Student: The target is a CENP-V/GFA domain-containing protein from Pseudomonadota, possibly just one domain of it: MSDCYLGSCLCGGVRYSVTGFSDQVANCHCSMCRKFHGAAYGTLVGVQGLKWLSGTALIKEFVAPNGTIRTFCSNCGSSLGFRVHGAVLENIELAISTFDVDIPVAVDAQIYTDYKANWCELQPGVPAFSEGRKG

The starting design is a 79-residue minibinder: GHWSNGLSREEHLRNIEKQIVRLKGYRAKLQVKIDIVKGLVAANQGKTTKLAKLKAHLRDLKDQYHMTSDIIDRLKRLQ

Here is the predicted structure of the unmutated complex.
Amino acid sequence: MSDCYLGSCLCGGVRYSVTGFSDQVANCHCSMCRKFHGAAYGTLVGVQGLKWLSGTALIKEFVAPNGTIRTFCSNCGSSLGFRVHGAVLENIELAISTFDVDIPVAVDAQIYTDYKANWCELQPGVPAFSEGRKG
Amino acid sequence: GHWSNGLSREEHLRNIEKQIVRLKGYRAKLQVKIDIVKGLVAANQGKTTKLAKLKAHLRDLKDQYHMTSDIIDRLKRLQ
């Protein structure tokens, strides 16, 4: 029996399902993630089996000069996804906070910590990297 | 806007290479800006408010530089 994990934006207009996850999940403290997620960091997870169940007409993209594409709901502003321009759909990451159910992953790294907001502390016991993961 | 569905492997690789070339150019422009702002930081050591703004700008440029390098590396791994 395969698991199906559901998620949605704040207004509920965009809904999706996934069937699996990558095993690496990081809190990213880079300034782009802080601004896009409106938080001290953004947390994204790679997914498998992504299906947009409804609301694709509400999905908008911001394409940054560094080749990243961030997707969000145009109605409510929820941050939804991240991909590199030129990559296939299977390389998409989703904002972990938009899942509507518990998911079988945990944060295993803190990245871009050299660019962390001064008002936020790192989590003790979770490996920290000044930029991206080494390797 | 996703172009990968329906494209041949050769077309995917061509698109990735074009993005890598473009990103290397963008990163070079970031390096030029970093060098300029480093000079401005050095020139404004006695000006507390201006110095703080320049240092914040320099930090943002370095963040973008390193993130762009990571994106280039991710694209190379897709080849």

Where does it sit?

Tutor: Two binder helices lie across target residues 30–32, 65–68, 84–93 and 112–115. Every structure and change in binding here is computed, with no measurement to confirm it. Substitutions always refer to the binder.

Student: Trial 1 makes D60->Y and I71->S. D60 grazes target S31, and I71 rests on target T68 and V84. Weaker or stronger?

Tutor: Neither, by prediction, so the start stays. Y60 has no steady contact, while S71 hydrogen-bonds to target N66's backbone, perhaps offsetting lost packing.

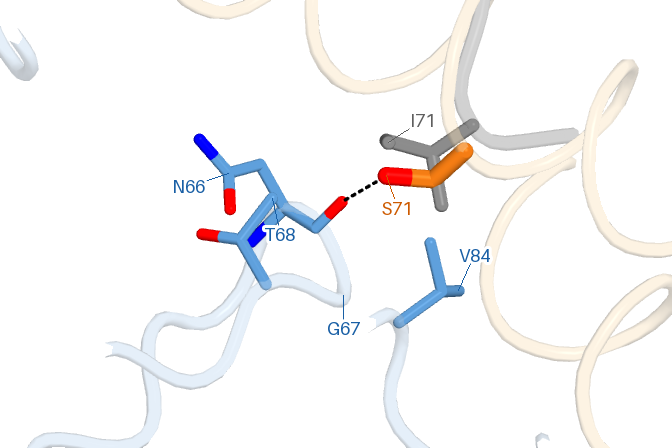
I71->S, with the old side chain gray, the new one orange, and target N66, G67, T68 and V84 blue. Dashes in these pictures mark polar contacts in a single prediction; the description keeps to bonds found in a majority of the models.

Student: Y26 lies against target P65 and N66. How does Y26->D compare with the start?

Tutor: Its predicted affinity falls far short. No reliable pose emerges, suggesting that the ring's packing matters.

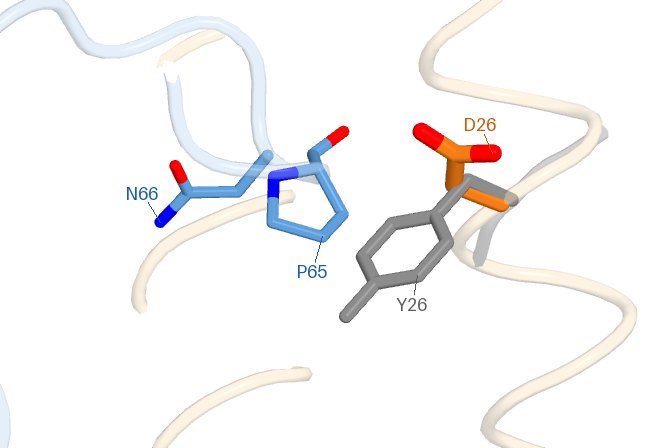
Y26->D overlaid on the earlier pose, beside target P65 and N66.

Student: Next come Y26->S and R74->V, where R74 forms a salt bridge with target E93. Is affinity gained or lost?

Tutor: Much is predicted to be lost. The pose is again uncertain, and losing the ring could suffice, so valine's effect is unknown.

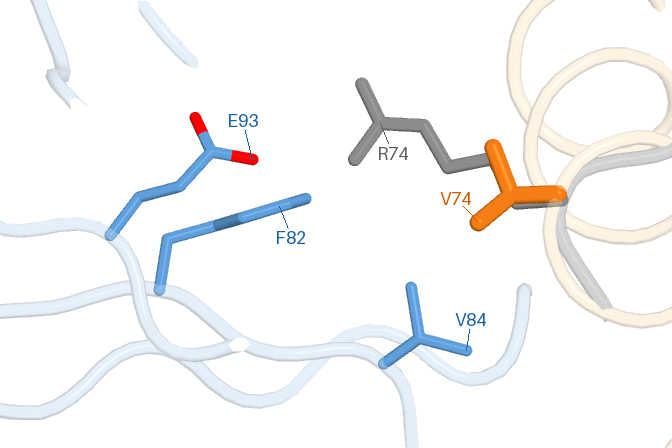
R74->V overlaid on the earlier pose, beside target F82, V84 and E93.

Student: Does R74->Y alone, replacing that salt bridge, make the association less stable?

Tutor: No, it is modelled as more stable, and this becomes the best design so far. Y74 touches target V84 and N91 and hydrogen-bonds to the latter, apparently suiting a partly nonpolar patch.

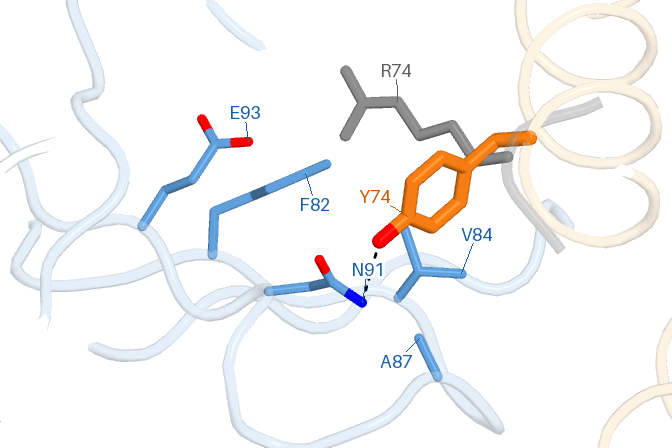
R74->Y among target V84, N91 and E93.

Student: With I71->N added, replacing the isoleucine against target T68 and V84, does the binder hold on as well?

Tutor: Even better, the prediction says, so N71 is kept. It still touches target V84 and hydrogen-bonds to target N66's backbone, a combination that probably suits a compact amide.

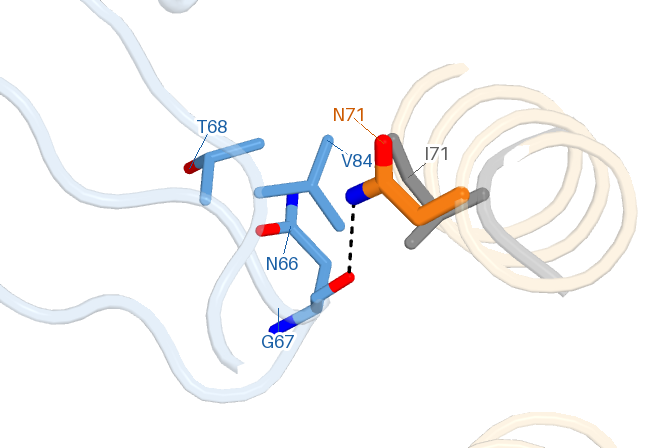
I71->N beside target N66, T68 and V84.

Student: G1, in a loop, has no lasting target contact. Is G1->W weaker or stronger?

Tutor: Neither, as computed, and it is not kept. Tryptophan finds no steady partner either.

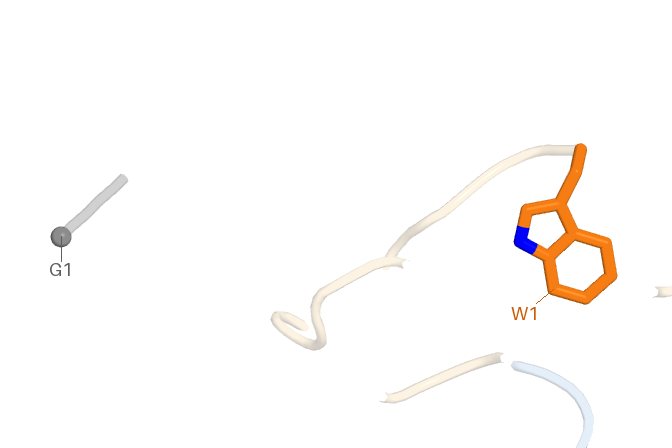
G1->W, with the old binder overlaid on the new pose.

Student: N71 contacts target N66 and V84. How does N71->H compare with the best design so far?

Tutor: It falls far short in predicted affinity. No dependable pose results; the ring may be too bulky here.

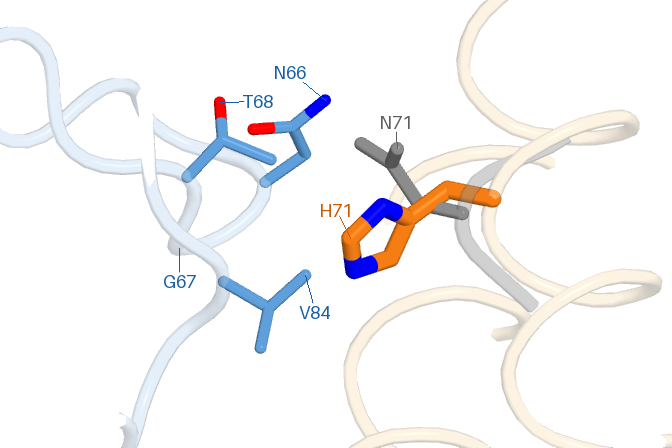
N71->H beside target N66, T68 and V84.

Student: Q64 touches target M32 and hydrogen-bonds to target N66. Does Q64->F gain or lose affinity?

Tutor: It is expected to lose a great deal. F64 still touches M32 but cannot make the hydrogen bond, which probably matters more than nonpolar bulk.

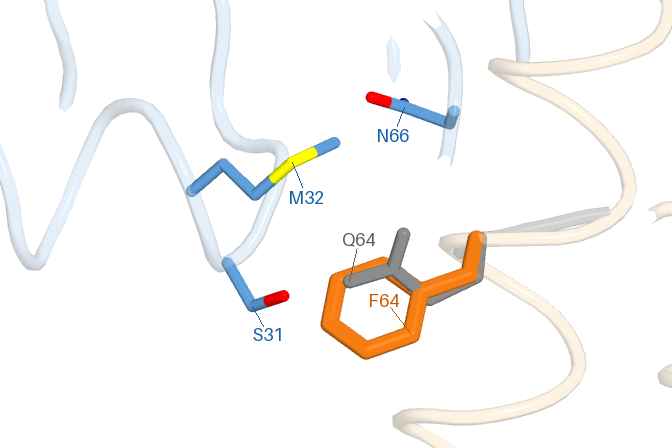
Q64->F near target S31, M32 and N66.

Student: Trial 9 pairs Q19->E with Y74->R. Q19 touches target H85 and bonds to its backbone, while Y74 contacts target V84 and N91. Is the association less stable?

Tutor: No, its computed stability rises, and both are carried forward. E19 hydrogen-bonds to target H85 and touches G86 too, and R74 lies on target F82 and V84. Since tyrosine beat arginine earlier, glutamate may be responsible, but it is not isolated.

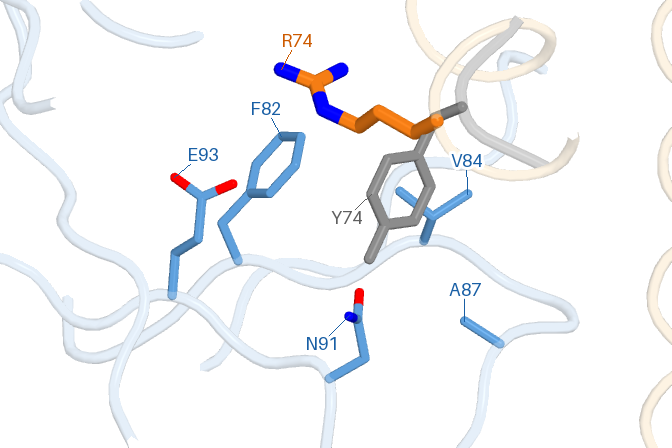
Y74->R among target F82, V84, N91 and E93.

Student: S4 brushes target L89, and Y26 covers target P65 and N66. With S4->R and Y26->R, does the binder hold on as well?

Tutor: No, its predicted hold is far weaker. R4 forms a salt bridge with target E90, and R26 keeps both partners and bonds to P65's backbone, but binder Q64 loses its bond to target N66. Arginine seems a poor replacement for the ring, though either substitution could contribute.

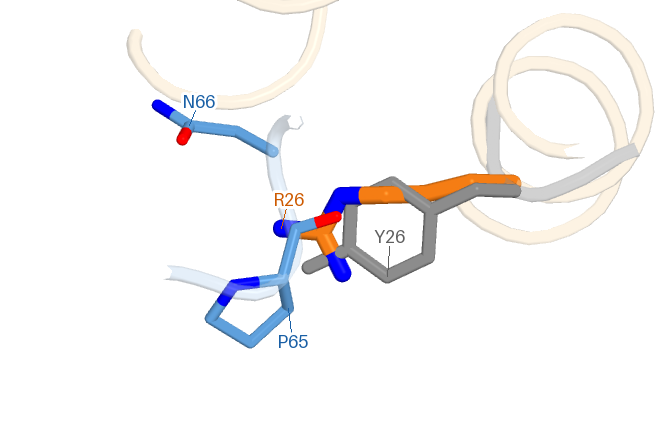
Y26->R beside target P65 and N66.

Student: D63 hydrogen-bonds to target S31 and touches target C30, M32 and Y115, while N71 bonds to target N66. Weaker or stronger with D63->M and N71->L?

Tutor: Weaker, by prediction. Both new side chains pack against the target, but neither keeps those hydrogen bonds, which is the likely cost.

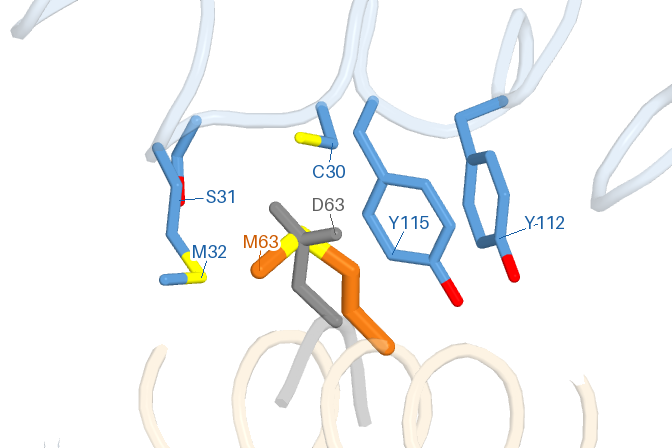
D63->M among target C30, S31, M32 and Y115.

Student: Next are N5->H, E19->Q and Y26->F. N5 has no steady partner, E19 contacts target H85 and G86, and Y26 target P65 and N66. How does this variant compare?

Tutor: Its modelled affinity falls short of the best design so far. H5 stays unengaged, F26 keeps the packing, and Q19 bonds to target H85 but leaves G86. Losing glutamate's charge or tyrosine's hydroxyl might explain it.

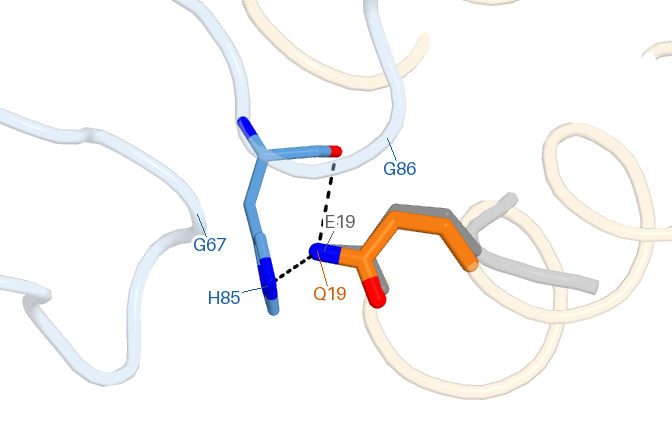
E19->Q near target G67, H85 and G86.

Student: Trial 13 combines G1->W, H12->Q and Q64->D. G1 is unengaged, H12 touches target V88, and Q64 contacts target M32 and N66. Is affinity gained or lost?

Tutor: A gain is predicted, and all three are kept. W1 has no steady contact, Q12 still touches V88, and D64 bonds to N66 but leaves M32. Binder N71 adds a hydrogen bond to target T68, which may help. G1->W alone was neutral, which points toward the other two without separating them.

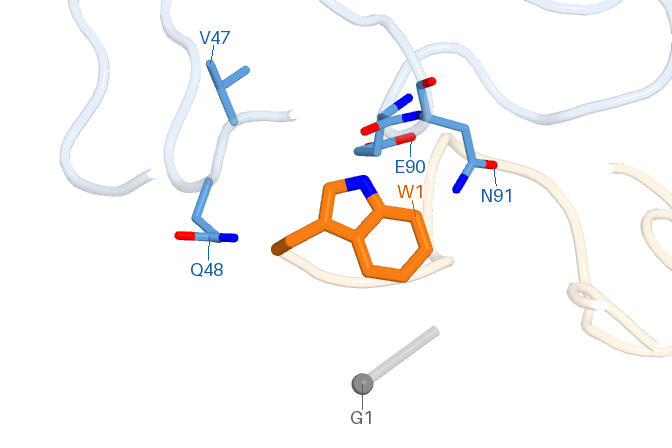
G1->W near target V47, Q48, E90 and N91, with the old binder overlaid on the new pose.

Student: Does D63->E, lengthening the side chain bonded to target S31, make the association less stable?

Tutor: No, computed stability is about the same, and D63 stays. Glutamate preserves both hydrogen bonds to S31, so either acid seems to serve.

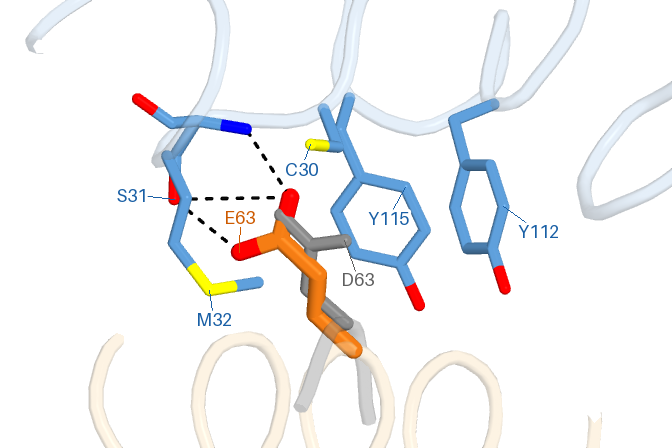
D63->E among target C30, S31, M32 and Y115.

Student: Now E19->Y, D63->L and T68->H. E19 bonds to target H85, D63 to target S31, and the binder's T68 skims target N66. Does it hold on as well?

Tutor: No, it is predicted to hold far less well. Y19 and H68 have much the same contacts as before, but L63 trades target C30, S31 and M32 for Y112, keeping Y115. The lost S31 bonds are a plausible cause, though not an isolated one.

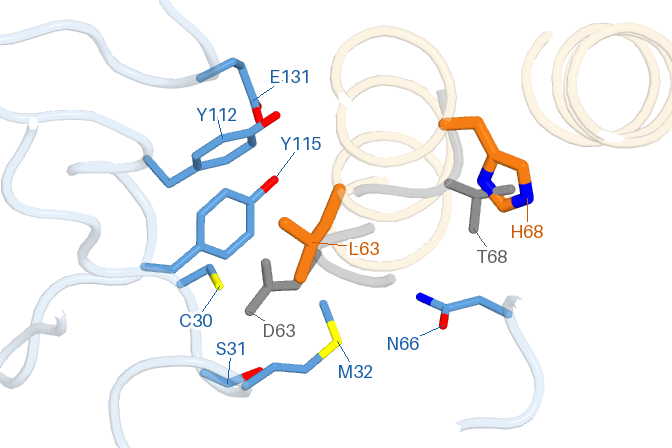
D63->L and T68->H, with target S31, N66, Y112 and Y115.

Student: R59 bonds to the backbone of target D114 and K116, near the like-charged target R34. D63 and D64 bond to target S31 and N66, respectively. Weaker or stronger with R59->E, D63->I and D64->R?

Tutor: Far weaker, as modelled. Some packing remains, but all those hydrogen bonds vanish, probably outweighing any relief of charge repulsion.

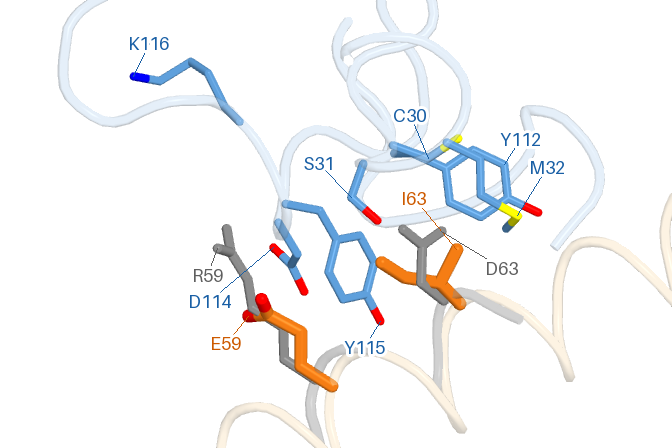
D63->I and R59->E, with target S31, D114, Y115 and K116.

Student: How does D64->H alone, replacing that partner of target N66, compare with the best design so far?

Tutor: It falls short in predicted affinity. Like phenylalanine earlier, histidine touches target M32 without bonding to N66, again suggesting that this bond matters.

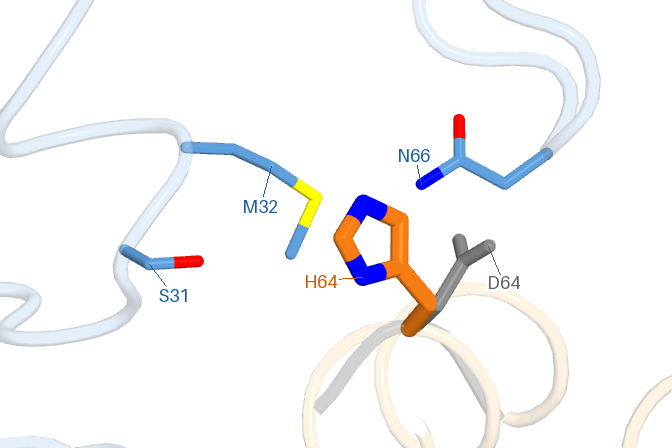
D64->H near target S31, M32 and N66.

Student: Which design is best overall?

Tutor: The one from trial 13, predicted to bind far better than the start. It carries G1->W, H12->Q, Q19->E, Q64->D and I71->N: WHWSNGLSREEQLRNIEKEIVRLKGYRAKLQVKIDIVKGLVAANQGKTTKLAKLKAHLRDLKDDYHMTSDNIDRLKRLQ

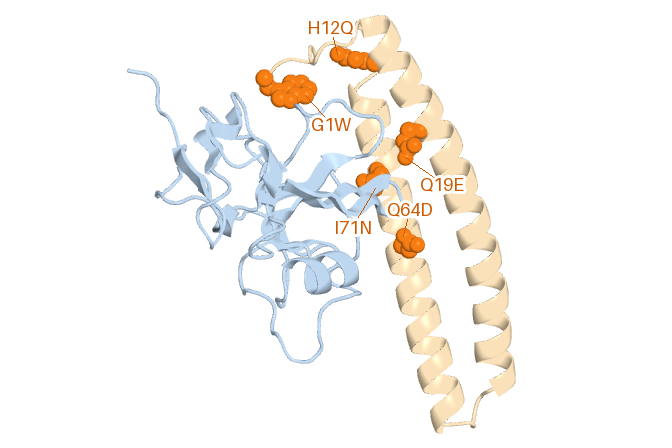
The final complex, with the target pale blue, the binder pale orange and side chains that differ from the start as orange spheres.

Student: What does this target want from a binder?

Tutor: The predictions favor hydrogen-bonding side chains along the binder's second helix: an acid at 63 for target S31, aspartate at 64 for target N66, and asparagine at 71 for target N66 and T68. Around them, binder R59 reaches the target backbone, while binder M67, L75 and L78 supply nonpolar packing. Either tyrosine or arginine at 74 can lie on target V84.

On the first helix, they favor tyrosine at 26 against target P65 and N66, and probably glutamate at 19 beside target H85. They disfavor small or charged residues at 26, phenylalanine or histidine at 64, histidine at 71 and, judging only from combined substitutions, nonpolar residues at 63.